# Designing a minibinder against ferrous iron transport protein A

The target is ferrous iron transport protein A from Bacillota, a small protein associated with bacterial iron uptake.

Target sequence: MALSSFYLTDILIKNEQSEETLSSLSDLAVGQTGVVRLIDGQGEIKRRLMDMGITRGTSIAVHKLAPLGDPMELHLRGYSLSLRKIDAEKIKIVTQNHKEK

The design starts from this 81-residue minibinder: GKLLPSKYYKYPENVYADGDEYVIPVDLLRPFSPSFMRRPDLVKERVRREHGLDLPRSAKVVFWLDGNKYFRVPKEYAEQQ

Modelled complex:
């Protein structure tokens, strides 16, 4: 098991020291922030998400959840986006965490 | 299609409260391009021209994935105007 000895901007899934955890965006609570790692989806929906600014490295904050959990109101790149949870499930993120050098 | 001219539904019947804000759905505008997402001033101007809805500068636009939108307006501003 290799320890990372430098900062990586590459998206590598590592479990060393448990500092990065991949989650679905749909699992975040209000007030939480995640950084996008990949979009697990098919061509058209993935393209639409990317056109709306959801790309690798984008920081997304959850501002509101509807009472039934659908939709989520997100903030990213200086604007707000309302997204159904079925679509948010496709967005894999790392929650805000401590980096390892 | 269209449900009805949206300017008739946007003021009293379609507005609801959510915390310290009123939510104003604007469902019948053509989808905006992604470039408009960073220009809420242009979105509000088009809404004013096309639907007669005069949104304050404090109004926040929230986009849907298909390009539709709604606005959140602080209650203190909406109740004073």
């Amino acid at each position: 098991m290799a320890l990372s000895s430098f900062y990586l901007t590459d998206i590598l899934i590592k479990n060393e020291q448990s500092e990065e955890t991949l989650s679905s965006l749909s699992d975040l609570a209000v007030g939480q922030t995640g950084v996008v790692r990949l979009i697990d989806g098919q061509g058209e929906i993935k393209r639409r998400l990317m056109d709306m600014g959801i790309t690798r490295g984008t920081s997304i904050a959850v501002h509101k959840l509807a009472p039934l959990g659908d939709p989520m109101e997100l903030h990213l790149r200086g604007y707000s986006l309302s997204l159904r949870k079925i679509d948010a499930e496709k967005i894999k993120i790392v929650t805000q965490n401590h980096k390892e050098k | 299609g269209k449900l009805l001219p949206s300017k008739y539904y946007k003021y009293p019947e379609n507005v609801y409260a959510d915390g310290d804000e009123y939510v104003i759905p604007v469902d019948l505008l053509r989808p905006f391009s992604p470039s408009f997402m960073r220009r809420p001033d242009l979105v509000k101007e088009r809404v004013r021209r096309e639907h007669g809805l005069d949104l304050p500068r404090s109004a926040k636009v929230v986009f849907w994935l298909d390009g539709n939108k709604y606005f959140r307006v602080p209650k203190e501003y909406a109740e004073q105007q």

The site on the target includes a strand running from Y79 to L83, nearby strand residues K64 and E73, and a helix carrying R48, L49 and M52. Loop residues P71, R77 and G78 border it.

Nothing here is assayed: all structures and binding effects are model predictions. Each trial mutates the binder and is compared with the baseline, meaning the best design so far.

## The paired strands and their neighbors

Trial 1 combines M37R and F63N. The binder's M37, in helix 1, rests against target M52 and Y79, while its F63, in strand 3, forms backbone hydrogen bonds with target S80 and S82. The short version: likely much worse binding. The model cannot place this variant reliably, so there are no new contacts to read. A charge beside a greasy patch could be costly, as could losing an aromatic ring that may support the strand.

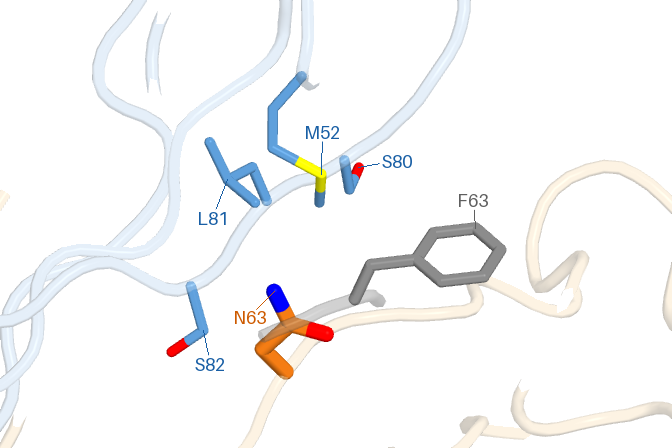
F63N laid onto the earlier pose near target M52 and S80 to S82, with the old side chain gray, the new one orange and target residues blue. These views use one predicted model apiece and draw its polar contacts as dashes; some don't hold up in repeat predictions, and the text doesn't count them.

Trial 2 pairs V62S with F63R. Binder V62 lies against target E73, S80, L81 and S82, next to the backbone pairing at F63. This binder is predicted to stick far worse than the baseline. No dependable pose emerges. Both replacements can still make backbone hydrogen bonds, so the trouble may be lost hydrophobic bulk or a less stable strand.

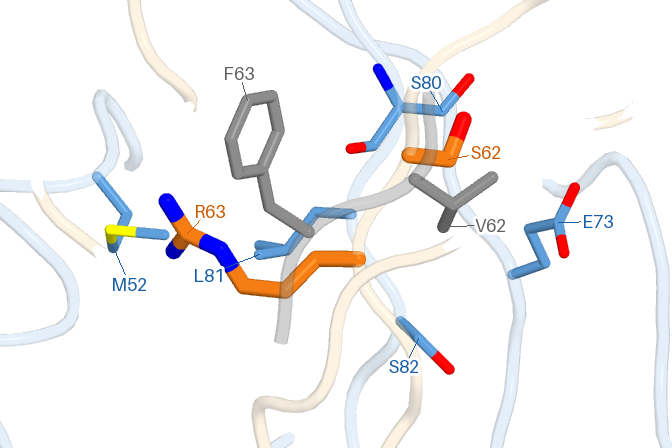
V62S and F63R laid onto the earlier pose, with target M52, E73 and S80 to S82.

Trial 3 makes Y70R alone. In binder strand 4, Y70 hydrogen-bonds to target E73 and leans on S82. In this variant, the modelled bond with the target is weaker than in the baseline, and the pose is uncertain. Arginine might seem a natural partner for glutamate, but a flexible chain is probably a poor substitute for a rigid ring that presents a hydroxyl.

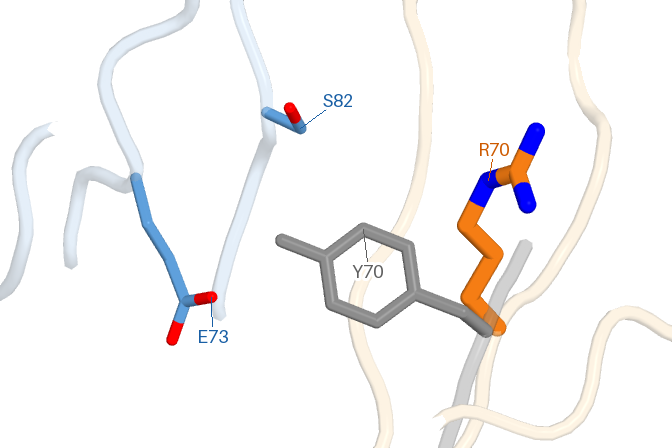
Y70R with target E73 and S82.

Trial 4 combines L65H with Y70R. Besides the tyrosine's contacts with target E73 and S82, this affects a binder loop leucine nestled among target R48, L49, M52 and L83. In short, expect much worse binding. Again the binder has no reliable placement. The drop exceeds that for Y70R alone, suggesting that polar histidine suits this largely hydrophobic pocket poorly.

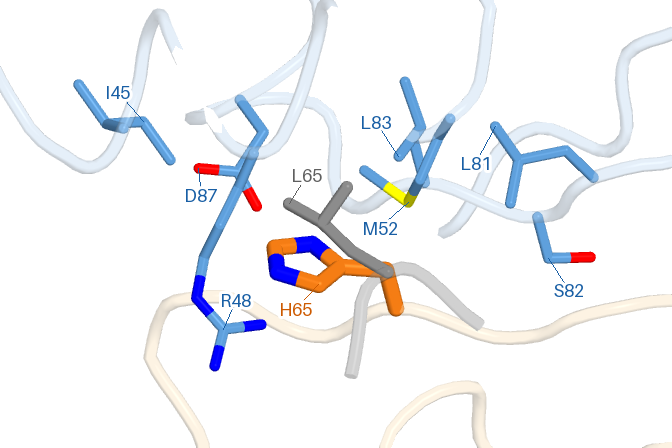
L65H among target I45, R48, M52, L81, L83 and D87.

Trial 5 makes F63Q and L65K, changing the binder residue paired with target S80 and S82 and the leucine in that same pocket. The resulting binder is expected to hold on far less well than the baseline. Its position is unresolved. Burying lysine beside target R48 would plausibly be expensive, though the glutamine could also be responsible.

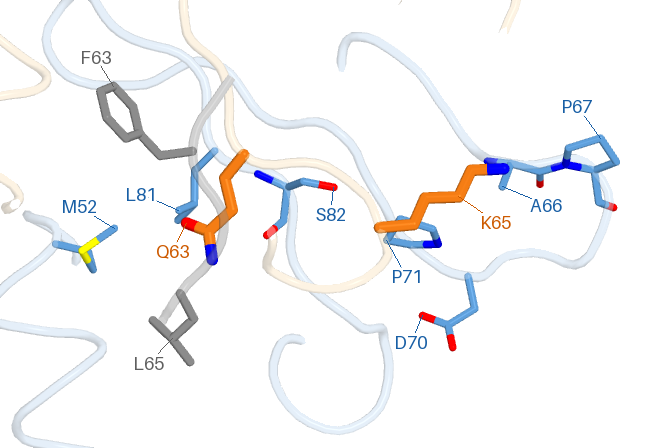
F63Q and L65K laid onto the earlier pose, with target M52, P71, L81 and S82.

Trial 6 brings together F63W and R72A. Binder F63 pairs with the target strand, and binder R72, in strand 4, forms a salt bridge with target E73 while lying against the like-charged K64. The predicted bond is much weaker than the baseline's, with no trustworthy pose. Alanine cannot make the salt bridge, and tryptophan may be too bulky, but the two effects cannot be separated.

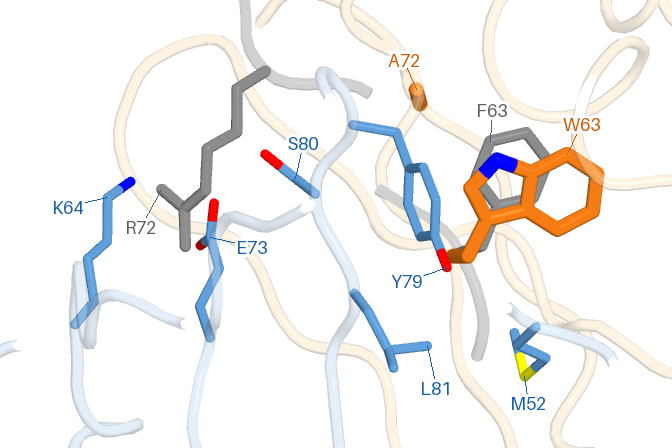
F63W and R72A with target M52, K64, E73 and Y79 to L81.

Trial 7 makes Y70F and R72L, at the binder residues that reach target E73 through a hydrogen bond and a salt bridge, respectively. The short version is that binding is likely much worse. The model settles on no convincing arrangement. Both replacements are nonpolar, so a reasonable inference is that the target's carboxylate is left without the partners it needs.

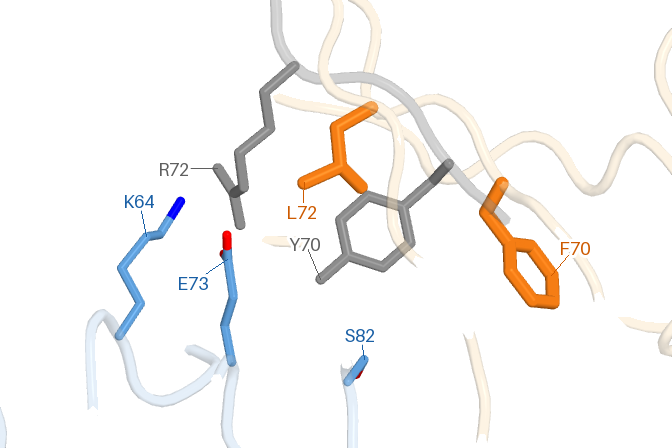
Y70F and R72L with target K64, E73 and S82.

## A binder loop and strand 3

Trial 8 makes L28A in a binder loop, where the leucine has no lasting contact with the target. The binder bearing L28A is predicted to stick better than the baseline, and it becomes the new baseline. The alanine also stays clear of the target, so contacts do not explain the gain.

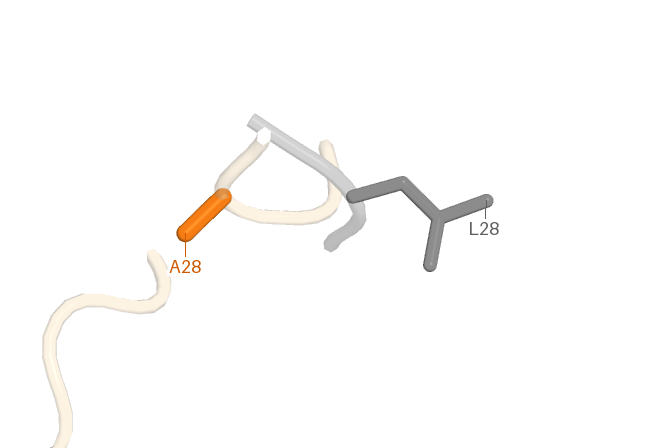
L28A with the old binder laid onto the new pose and no target residue near enough to draw.

Trial 9 combines D27Q and V62I. Binder D27 is a loop residue without a regular target partner, while V62 sits against target E73 and S80 to S82. In this variant, the computed bond is stronger than in the baseline, and both mutations carry forward. I62 keeps the valine's partners, Q27 gains none, and binder R38 now touches target G78. Isoleucine retains the beta branching that suits a strand and may fill the space better, but neither mutation is tested alone.

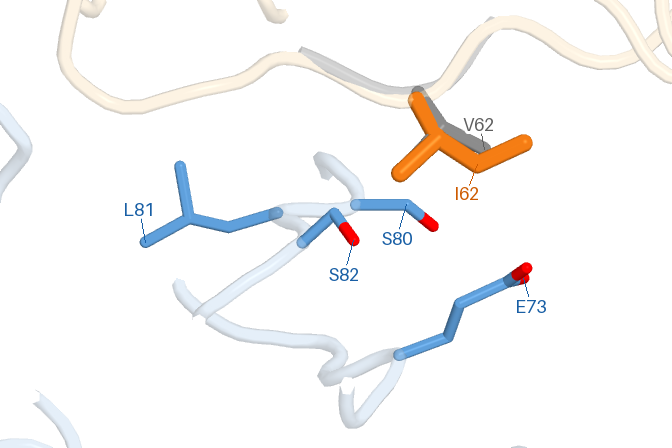
V62I against target E73, S80, L81 and S82.

Trial 10 makes the same substitution one position earlier, V61I. This binder valine only grazes target S80. The verdict: likely worse binding. The isoleucine makes equally marginal contact, which leaves the loss unexplained. Neighbors in a strand point opposite ways, so the same added carbon meets different surroundings.

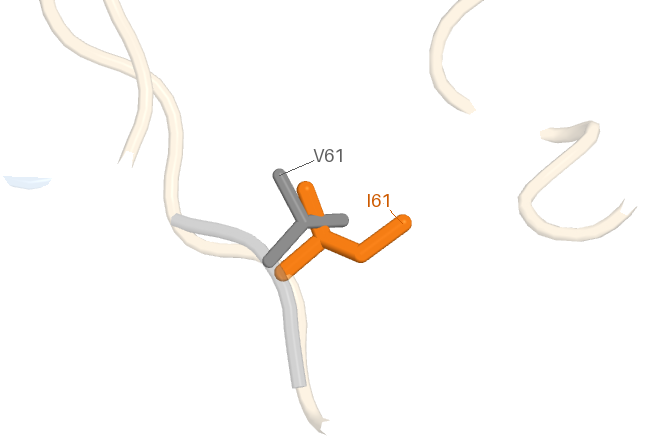
V61I, with no target residue close enough to show.

## The binder's helices and outlying positions

Trial 11 makes P34I in binder helix 1, where the proline just brushes target D51 and Y79. This binder is expected to stick less well than the baseline. I34 does settle against target M52 and Y79, but binder R38 loses its contact with Y79, and binder Y70 loses a hydrogen bond that the baseline makes to target S82. Those losses may outweigh the added hydrophobic contact.

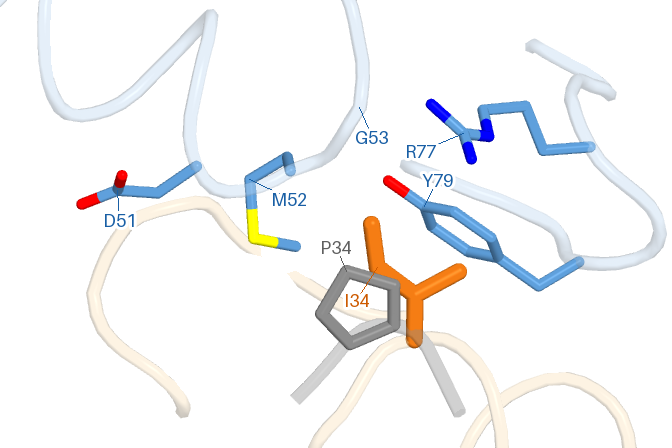
P34I beside target D51, M52, G53, R77 and Y79.

Trial 12 pairs S6K, in a binder loop, with E50D, in binder helix 2. Neither original residue touches the target consistently. The modelled bond is far weaker than the baseline's. The pose becomes unreliable, and no direct contact accounts for that. Aspartate is a poorer helix former than glutamate, so an effect on the binder's fold is one possibility.

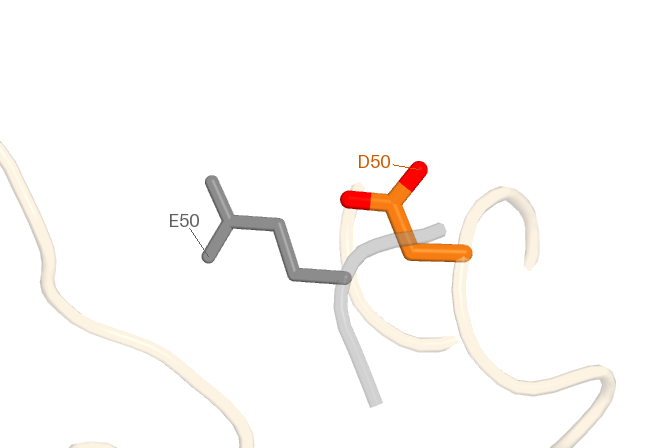
E50D laid onto the earlier pose, with no target residue in drawing range.

Trial 13 combines L29K with P34I. Binder L29 is a loop residue with no persistent target contact, and P34 sits at the fringe of target D51 and Y79. In brief, binding is likely better, and both mutations join the baseline. I34 again meets target M52 and Y79, and binder R38 again lets go of Y79, but this time the hydrogen bond from binder Y70 to target S82 is not lost. Since P34I alone is unfavorable, L29K makes the difference in this background. The lysine has no steady target partner, so its effect is presumably indirect.

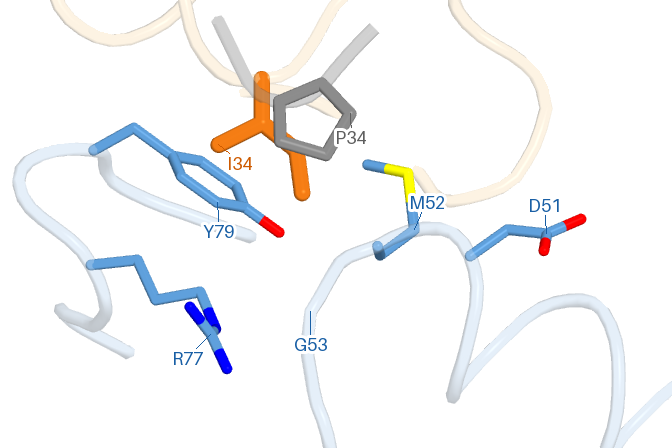
P34I with target D51, M52, G53, R77 and Y79 around it.

Trial 14 makes P25M in binder strand 2, at a proline that does not engage the target. The mutant is predicted to hold on far worse than the baseline. M25 stays off the target too, while binder F63 picks up contact with target Y79 and binder Y70 stops resting against target E73. Proline restricts the backbone, and removing it may disturb how the binder presents its strands.

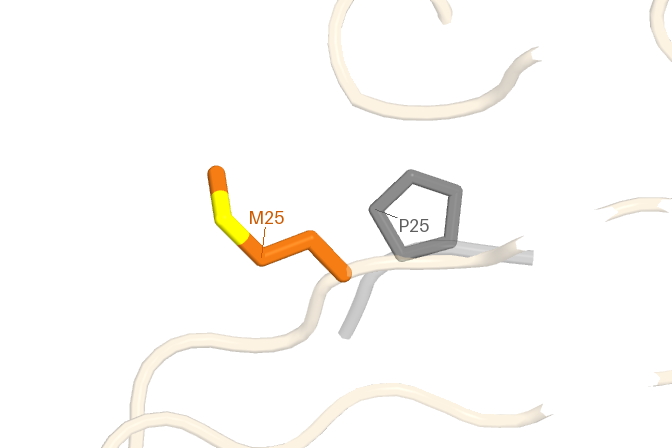
P25M, with no target residue near enough to appear.

## The patch around target E73

Trial 15 makes R72D, reversing the charge of the binder residue that bridges to target E73 and lies beside K64. In this variant, the predicted bond is much weaker than in the baseline. The pose shifts and D72 has no stable partner. Binder Y70 loses its hydrogen bonds to target E73 and S82, binder D18 ends up near the like-charged E73, and binder F32 meets target D51 and M52. Aspartate might have paired with target K64, but keeping the bridge to E73 appears to matter more.

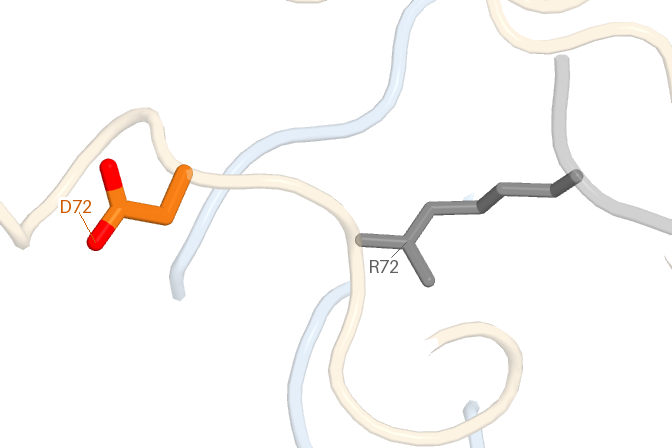
R72D with the old binder laid onto the new pose and no target residue close enough to draw.

Trial 16 combines F63W and R72N, altering the binder's strand-pairing residue and its salt bridge to target E73. The short version: likely much worse binding. W63 keeps the backbone hydrogen bonds and touches target Y79, but N72 disengages and the binder moves. Binder K60 now bridges to target E73, while binder W64 leaves target P71 and S82, and binder L65 leaves target L83. Losing the arginine is a plausible cause, given trial 15, though tryptophan may contribute.

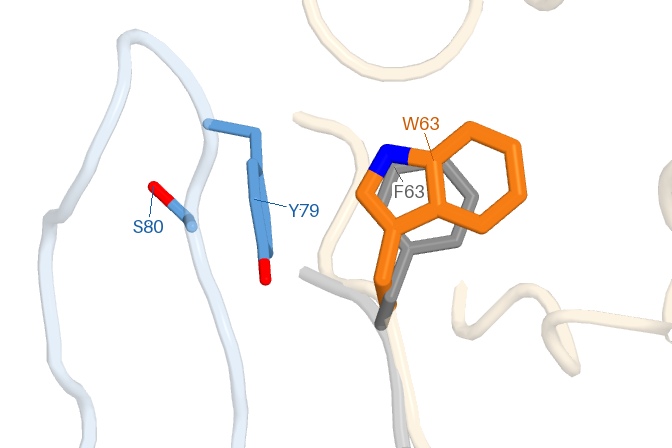
F63W next to target Y79 and S80.

Trial 17 makes I62A, trimming the binder side chain that covers target E73 and S80 to S82. The binder bearing it is expected to stick worse than the baseline. A62 reaches only S80, and binder Y70 and R72 both lose their close packing with target E73. The larger side chain probably supports this whole cluster.

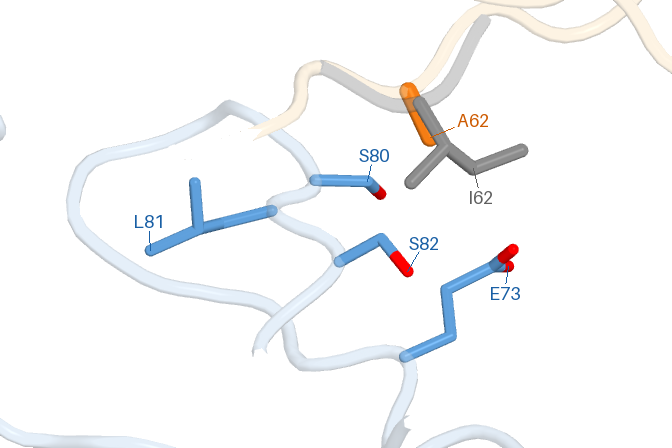
I62A with target E73, S80, L81 and S82.

## The interface as a whole

The best design is the one from trial 13, carrying D27Q, L28A, L29K, P34I and V62I. It is predicted to bind far better than the starting design, with a confidently modelled interface.

Its sequence: GKLLPSKYYKYPENVYADGDEYVIPVQAKRPFSISFMRRPDLVKERVRREHGLDLPRSAKVIFWLDGNKYFRVPKEYAEQQ

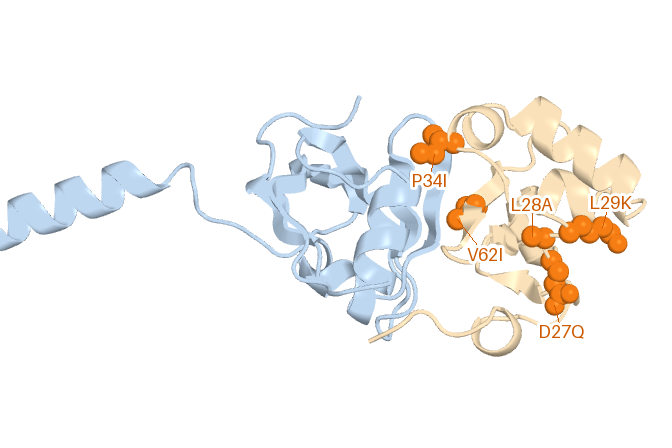
The final complex, with the target pale blue, the binder pale orange and side chains that differ from the start as orange spheres.

The predictions favor a binder strand paired with target S80 and S82 through the backbone of position 63. Phenylalanine is the safest choice there, although every replacement comes with a second mutation. Position 62 suits a branched hydrophobic residue such as isoleucine rather than alanine. Binder W64, never varied, covers target P71 and S82, while L65 fits against target R48, L49 and L83 and adds a backbone-mediated hydrogen bond to R48.

Around target E73, the models prefer tyrosine at binder position 70 and arginine at 72, even with target K64 close by. On the other flank, binder I34 and M37 cover target M52 and Y79, and binder R38 hydrogen-bonds to the backbone of target R77. I34 is favored only in company with K29.

The predictions argue against polar or charged side chains at binder positions 62, 63 and 65, removing the partners of target E73, and replacing binder P25. Away from the target, they favor Q27, A28 and K29 as carried here, for reasons the contacts do not reveal.